Side-chain requirements of a minibinder against a Nannocystis ester cyclase

The site considered here, on an ester cyclase from Nannocystis, confronts a binder with several kinds of chemistry at once. Phenylalanines and leucines lie close to charged arginines, while strands and loops expose backbone groups that need hydrogen-bond partners once water is displaced. A binder has to cover the nonpolar surface without leaving these polar groups unsatisfied.

Target sequence: MLRFYEEALNAGREEAFTELLAPDVAYFNPATGTARGPEGVLAAIRGLRAAFPDLRYTVEELIAEGDRVAARFTLRGTHRGPFRGRAATGRTVEIGGSTHYRVAGGKLTEVRVFADFLGLLRQIGVEL

Starting sequence of the helical, 92-residue minibinder: SERVKKIVKYLEERLKGEDPFNEADILFMMFAGNLSDEEFEEFKKGALEILKEMGFSKFYKALKEQKPGDIAEFQEKLADAKEKELAKRAAQ

This is the structural model for those sequences.
């Protein structure tokens, strides 16, 4: 699990996505929308990185039981591109959240992100 | 509430933009996870009016059927609604 955070999400190594994500992975992230398959997830992550090129997850806690993993994290970045109707502001953002995973055959088959995305929008100046 | 009114206005603004079905997927998922049960019901009323007015019948059905606190099921329904709205638009 830490390999996904370190290699795919933080380092942006695109090969890691096909290595760690199942062909039928279902991805649910309110910052990017839904996606299916490793290619769909890559497209979603590229969009998010266009808005926040220095986006970084710090894993605070990792819990696993059976085929389920939950990771609690702090997400940090700088608003450098358009995001949800807001042109780049240069503001730094910091939110907490958790992602819930299902694993089969050593690969991720489900990814569901829950984080303070309203807080994220407020931090870049959206009035909510 | 005033907070929910701002959220409904933001939703309307985004849905009137360039990529409404992706925005609907994103914003419904985001708000369902970040509103109290009471706030979600108030949001739902305003959002249903917008969806009806814009003719987004697949998102309307998904949201109308959604109960507070059932987030994972809602996320699946939103993904399905987005695909169906895109298919409906492409057939026109």
């Amino acid at each position: 699990m830490l390999r996904f955070y370190e290699e795919a999400l933080n380092a942006g190594r695109e090969e890691a996505f096909t290595e760690l994500l199942a062909p039928d992975v279902a991805y649910f992230n309110p910052a990017t929308g839904t996606a299916r398959g490793p290619e769909g997830v890559l497209a979603a992550i590229r969009g998010l990185r266009a808005a926040f090129p220095d986006l970084r997850y710090t894993v605070e806690e990792l819990i696993a039981e059976g085929d389920r993993v939950a990771a609690r994290f702090t997400l940090r970045g700088t608003h450098r591109g358009p995001f949800r109707g807001r042109a780049a502001t240069g503001r730094t953002v910091e939110i907490g959240g958790s992602t819930h995973y299902r694993v089969a055959g050593g690969k991720l088959t489900e990814v569901r992100v829950f984080a303070d995305f309203l807080g994220l929008l407020r931090q870049i100046g959206v009035e909510l | 509430s005033e907070r929910v009114k701002k959220i409904v206005k933001y939703l309307e603004e985004r849905l009137k933009g360039e990529d409404p079905f992706n925005e609907a997927d994103i914003l419904f998922m985001m708000f369902a996870g970040n509103l109290s049960d009471e706030e979600f019901e108030e949001f739902k009323k305003g959002a249903l009016e917008i969806l009806k007015e814009m003719g987004f019948s697949k998102f309307y059905k998904a949201l109308k059927e959604q109960k507070p606190g059932d987030i994972a099921e809602f996320q699946e329904k939103l993904a399905d609604a987005k695909e169906k709205e895109l298919a409906k638009r492409a057939a026109q």

All structures and binding outcomes described here are computational estimates, and none has been measured. Each variant is made from, and compared with, the current lead, which is initially the starting design.

Changing arginine 3 to asparagine likely gives a poorer binder than the current lead. In the binder's first helix, Arg3 lies near the target's Arg122, so removing its charge might have been expected to relieve repulsion. The variant cannot be placed confidently on the target, however, and the original contacts do not explain the loss.

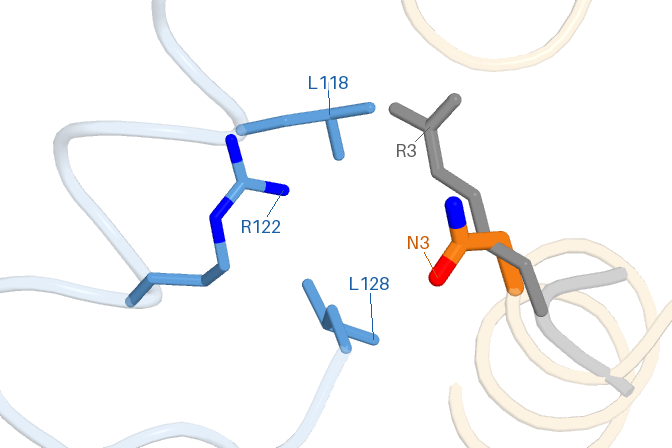
Arginine 3 to asparagine, overlaid on the earlier pose, with the old side chain in gray, the new one in orange and target Leu118, Arg122 and Leu128 in blue. Only one of the repeated predictions is pictured each time, with dashes for its possible hydrogen bonds; the text follows the consensus of the predictions, so the two can differ.

Predicted binding remains comparable after the replacement of alanine 72 with isoleucine in the fifth helix. Ala72 hydrogen-bonds through its backbone to the target's Arg112, whereas isoleucine rests against Arg112 and Phe114. Binder Ile71 meanwhile loses its contact with Phe114, and binder Lys82 gains a hydrogen bond to the backbone of target Thr34. The added bulk seems merely to redistribute contacts, and alanine is retained.

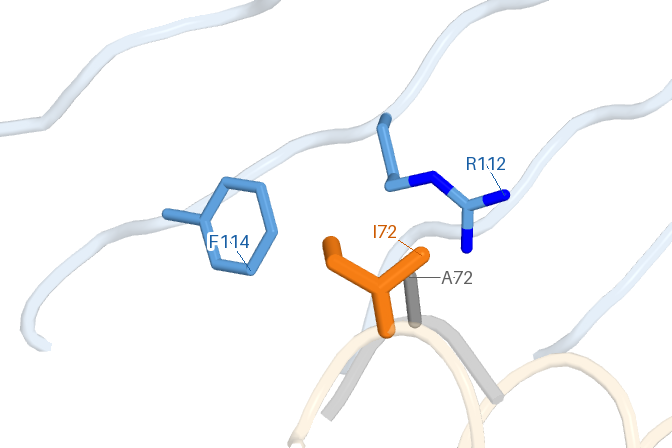
Alanine 72 to isoleucine, beside target Arg112 and Phe114.

With glutamate 76 changed to phenylalanine, binding is tentatively predicted to fall. Glu76, also in the fifth helix, lies against the target's Phe28 and forms a salt bridge with its Arg112. An aromatic ring could in principle suit Phe28, but it cannot supply the negative charge. That loss is a plausible cause, although no reliable structure of the new complex is available.

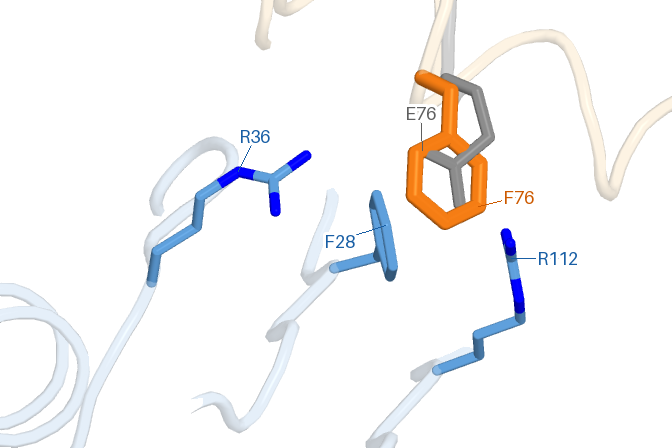
Glutamate 76 to phenylalanine, with target Phe28, Arg36 and Arg112.

Changing arginine 14 to isoleucine takes modelled binding down relative to the current lead. Arg14 extends from the first helix to lie against Arg84 in a target loop, a reminder that arginines can pack together despite their like charges. The variant's placement is uncertain, but a short, branched side chain may lack the necessary reach.

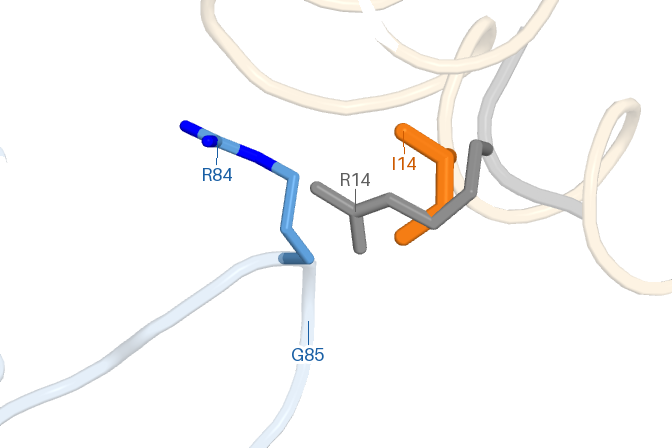
Arginine 14 to isoleucine, near target Arg84 and Gly85.

The replacement of glycine 33 with glutamine, in the binder's second helix, is predicted to leave it on par with the current lead. Glycine has no persistent contact with the target, while glutamine reaches the target's Pro30 and Phe114. There is evidently room for a side chain, but this packing brings no clear advantage and the lead is unchanged.

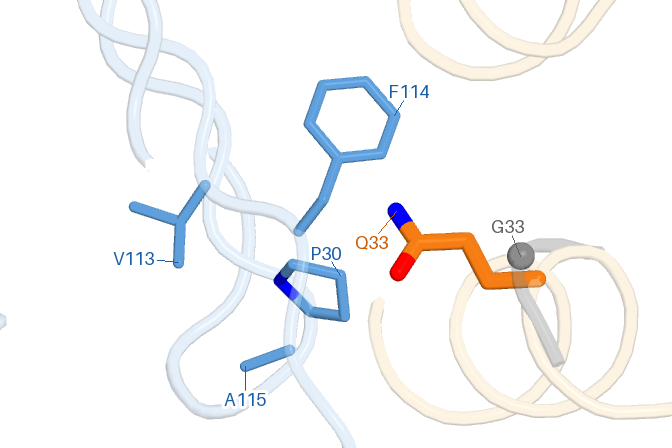
Glycine 33 to glutamine, among target Pro30, Val113, Phe114 and Ala115.

Computed binding deteriorates when lysine 6 to threonine, alanine 79 to glycine and lysine 82 to arginine are combined. In the lead, Lys6 forms a salt bridge with target Glu127, Ala79 sits against target Thr34, and Lys82 only grazes that threonine. Glycine removes a contacting methyl group and may loosen the fifth helix, but without a dependable model of the complex no single replacement can be blamed.

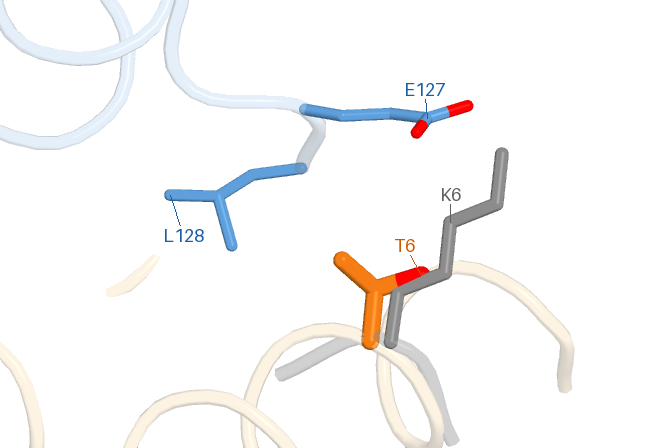
Lysine 6 to threonine, overlaid on the earlier pose beside target Glu127 and Leu128.

After methionine 30 is changed to asparagine, binding appears unchanged in the prediction. From the second helix, Met30 contacts the target's Pro30, Phe117 and Leu121. Asparagine gives up Leu121 but keeps the others and hydrogen-bonds to the Pro30 backbone. Binder Ile26 also reaches Phe117, and binder Lys82 bonds to the backbone of target Thr34. These gains may offset the lost nonpolar contact, but the replacement is not kept.

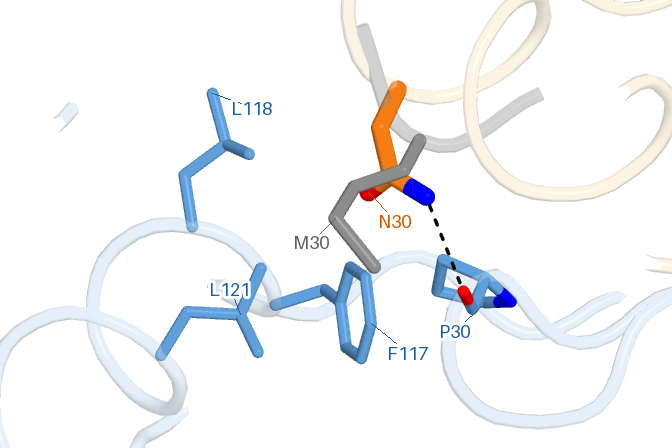
Methionine 30 to asparagine, with target Pro30, Phe117, Leu118 and Leu121.

Together, lysine 6 to glutamate, tyrosine 10 to phenylalanine and glutamate 23 to leucine bring predicted binding down. In the lead, Tyr10 nestles against target Leu121, Val126 and Leu128 and hydrogen-bonds to the backbone of target Arg84, whose side chain pairs with binder Glu23. The variant removes both the tyrosine hydroxyl and that acid, and puts a negative charge where Lys6 met target Glu127. Any of these could contribute, and no trustworthy bound arrangement emerges.

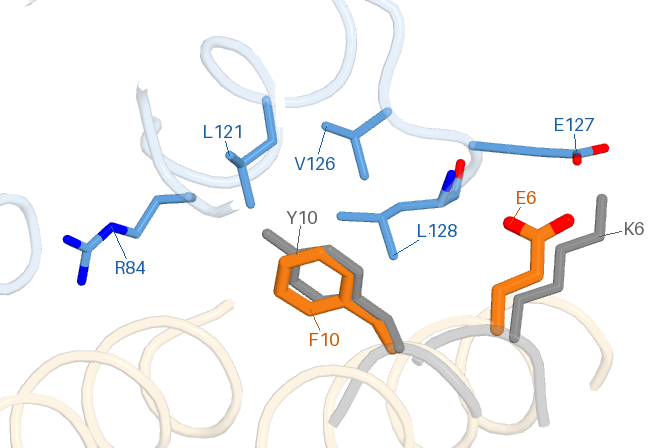
Tyrosine 10 to phenylalanine and lysine 6 to glutamate, overlaid on the earlier pose with target Arg84, Leu121, Val126, Glu127 and Leu128.

A variant carrying glutamate 23 to aspartate, methionine 29 to glutamate and alanine 79 to histidine is expected to bind more poorly than the current lead. Its position on the target is unresolved, so any explanation rests on the old contacts. Aspartate may be too short to pair well with target Arg84, glutamate brings charge to where Met29 covered target Pro30, and histidine may crowd target Thr34.

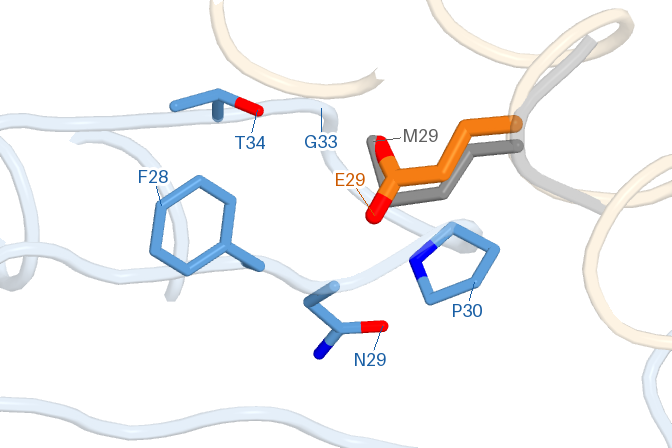
Methionine 29 to glutamate, near target Phe28, Pro30, Gly33 and Thr34.

Modelled binding stays comparable after lysine 6 is changed to asparagine. The salt bridge to target Glu127 disappears, leaving only glancing contact with Glu127 and Leu128, and binder Tyr10 loses its contact with Leu128. The ion pair therefore seems dispensable, as solvent-exposed pairs often are. With no gain, the lead keeps lysine.

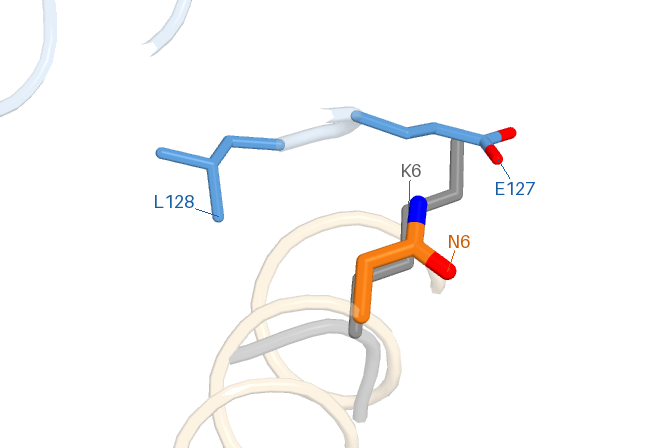
Lysine 6 to asparagine, beside target Glu127 and Leu128.

For methionine 30 to leucine, the tentative prediction is unchanged binding. Leucine contacts target Phe117 and Leu118 but not Pro30 or Leu121. Binder Asn22 and Lys82 gain hydrogen bonds to the target backbone, and binder Phe31 reaches target Leu128. Against this, the Lys6 salt bridge is lost, as are the contacts of Tyr10 with target Leu121 and Ile26 with target Arg84. The exchanges appear to balance, and methionine stays.

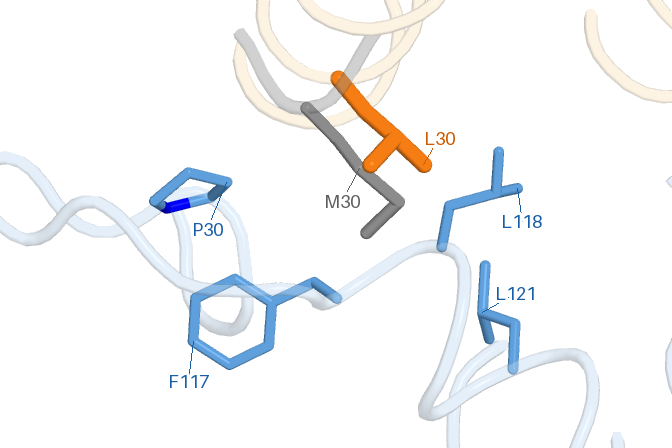
Methionine 30 to leucine, with target Pro30, Phe117, Leu118 and Leu121.

Combining arginine 14 to glutamate, aspartate 25 to asparagine and isoleucine 26 to serine sends predicted binding far above that of the starting design, and this variant becomes the current lead. Where Ile26 lay against target Thr32, Gly33 and Arg84, serine hydrogen-bonds to Arg84 and to the backbone of target Pro30. Asn25 preserves aspartate's bonds to the backbone and side chain of target Thr34, while Glu14 scarcely reaches Arg84. Elsewhere, binder Asn22 bonds to the Thr32 backbone, Lys6 loses its salt bridge, and Glu76 approaches the like charge of target Glu110. A less bulky, uncharged polar patch on the second helix may fit the target's exposed backbone better, although this variant cannot apportion the credit.

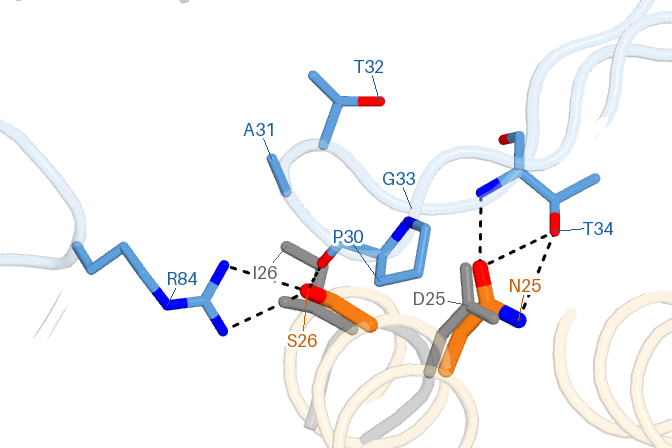
Isoleucine 26 to serine and aspartate 25 to asparagine, with target Pro30 through Thr34 and Arg84.

With glutamate 14 to lysine, methionine 30 to lysine and glutamate 76 to tryptophan, the binder is predicted to be far poorer than the current lead. Met30 in this lead is surrounded by target Pro30, Phe117, Leu118 and Leu121, probably a costly place for a charge. Tryptophan forfeits the salt bridge to target Arg112, as phenylalanine did, and Lys14 replaces a residue that made little contact. The variant has no well-defined bound geometry, and these effects cannot be separated.

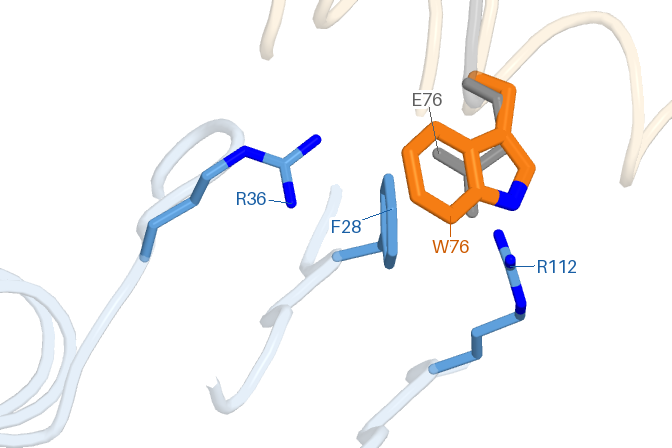
Glutamate 76 to tryptophan, overlaid on the earlier pose with target Phe28, Arg36 and Arg112.

Computed binding deteriorates sharply after lysine 6 to alanine, alanine 79 to isoleucine and glutamate 83 to arginine. Lys6 only brushes the target in the current lead, but Ala79 sits against target Thr34 and Glu83 forms a salt bridge with target Arg36. Crowding at Thr34 and repulsion from Arg36 are both reasonable inferences, though the modelled complex is too uncertain to confirm either.

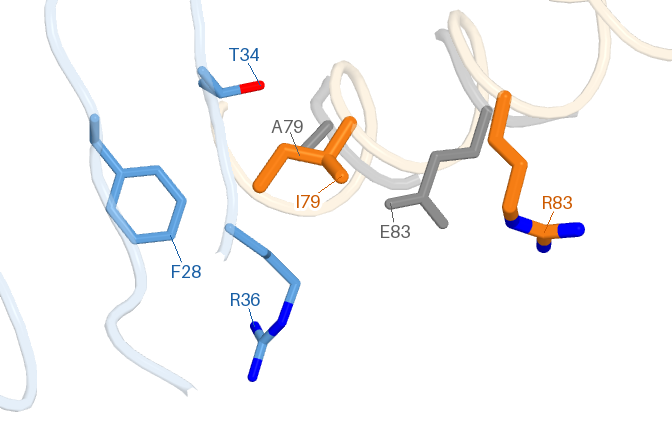
Alanine 79 to isoleucine and glutamate 83 to arginine, near target Phe28, Thr34 and Arg36.

When glycine 33 to glutamine is made in the current lead, the prediction points to improved binding, and the replacement is carried forward. Where glycine offered no lasting contact, glutamine lies against target Phe114 and hydrogen-bonds to the backbone of target Val113. Binder Ser26 gains a bond to the backbone of target Gly33, and Glu76 is no longer close to target Glu110. The same replacement was neutral in the starting design, which suggests that the intervening changes position its amide to find a backbone partner.

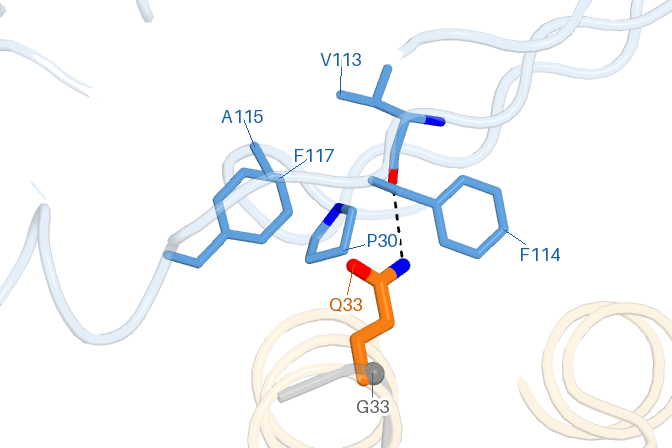
Glycine 33 to glutamine, with target Pro30, Val113, Phe114, Ala115 and Phe117.

Changing glutamate 14 to arginine moves predicted binding up, and this variant takes the lead. Glutamate made only marginal contact with target Arg84, whereas the restored arginine lies along both Arg84 and Gly85. Binder Tyr10 and Gln33 gain hydrogen bonds to the target backbone at Arg84 and Ala115, respectively. Since arginine outperforms both isoleucine and glutamate here, reach and shape seem to matter more than opposite charge. The earlier large gain thus probably came from position 25, position 26 or both.

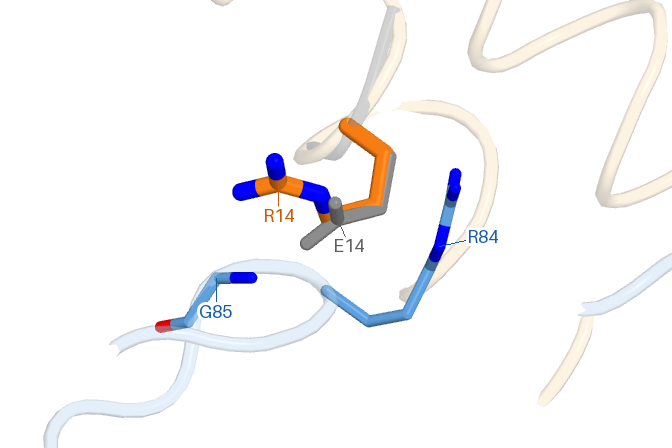
Glutamate 14 to arginine, beside target Arg84 and Gly85.

Changing asparagine 25 to threonine is expected to give a far poorer binder than the current lead. Asn25 bonds to both the backbone and side chain of target Thr34, while threonine maintains no contact. Binder Ile7, Asn22 and Met29 also lose contacts with target Leu128, Thr32 and Gly33, respectively. A bond from Ser26 to the backbone of target Pro30 and contact between Met30 and target Ala31 do not compensate. Threonine's hydroxyl probably cannot span the partners that asparagine and aspartate both reach, and asparagine is retained.

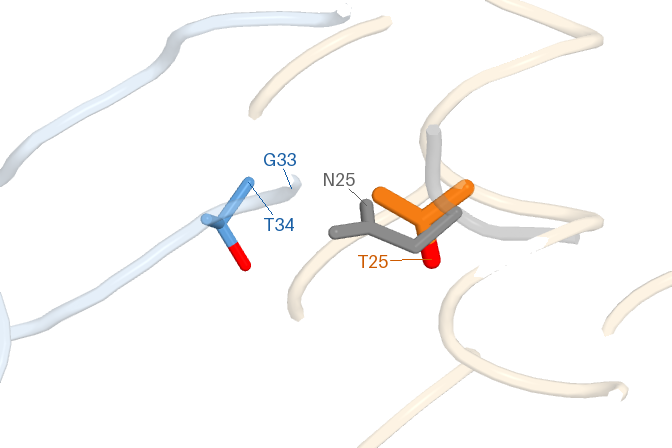
Asparagine 25 to threonine, with target Gly33 and Thr34.

The best design overall is the variant in which Arg14 is restored, and it is predicted to bind far better than the start. Its net replacements are aspartate 25 to asparagine, isoleucine 26 to serine and glycine 33 to glutamine, all in the second helix.

Final sequence: SERVKKIVKYLEERLKGEDPFNEANSLFMMFAQNLSDEEFEEFKKGALEILKEMGFSKFYKALKEQKPGDIAEFQEKLADAKEKELAKRAAQ

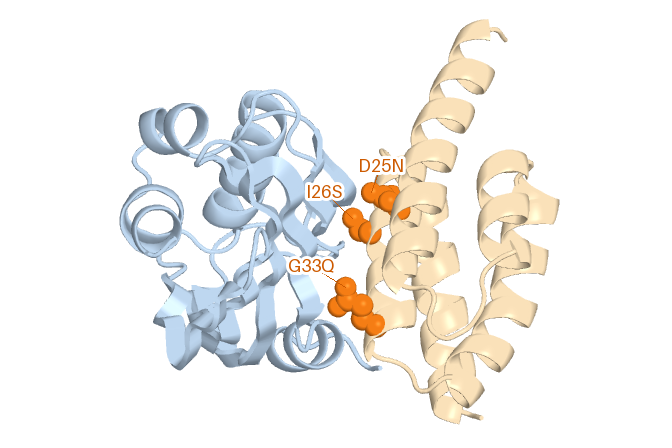
The whole final complex, with the target in pale blue, the binder in pale orange and side chains that differ from the start as orange spheres.

The predictions favor a binder whose second helix meets the target's backbone with neutral polar side chains: Asn25 for target Thr34, Ser26 for target Gly33 and the Arg84 side chain, and, in that setting, Gln33 for target Val113 and Ala115. Binder Asn22 and Asn34 extend this network, while Met29, Met30 and Phe31 cover the nonpolar surface around target Pro30, Phe117, Leu118 and Leu121. On one flank, Tyr10, Glu23 and the long side chain of Arg14 engage the target's Arg84 loop. On the other, Ile71 and Gln75 meet target Phe114 and Phe28, acidic Glu76 pairs with target Arg36 and Arg112, and small Ala79 fits against target Thr34.

Binder positions 6, 30 and 72 tolerate some uncharged alternatives, at least in the starting design. The predictions disfavor threonine at 25, isoleucine or glutamate at 14, an aromatic ring at 76 and, for unclear reasons, asparagine at 3. With less certainty, because these changes appear only in combinations, they also argue against charge at 29 or 30, charge reversal at 83, and replacing Tyr10, Glu23 or Ala79.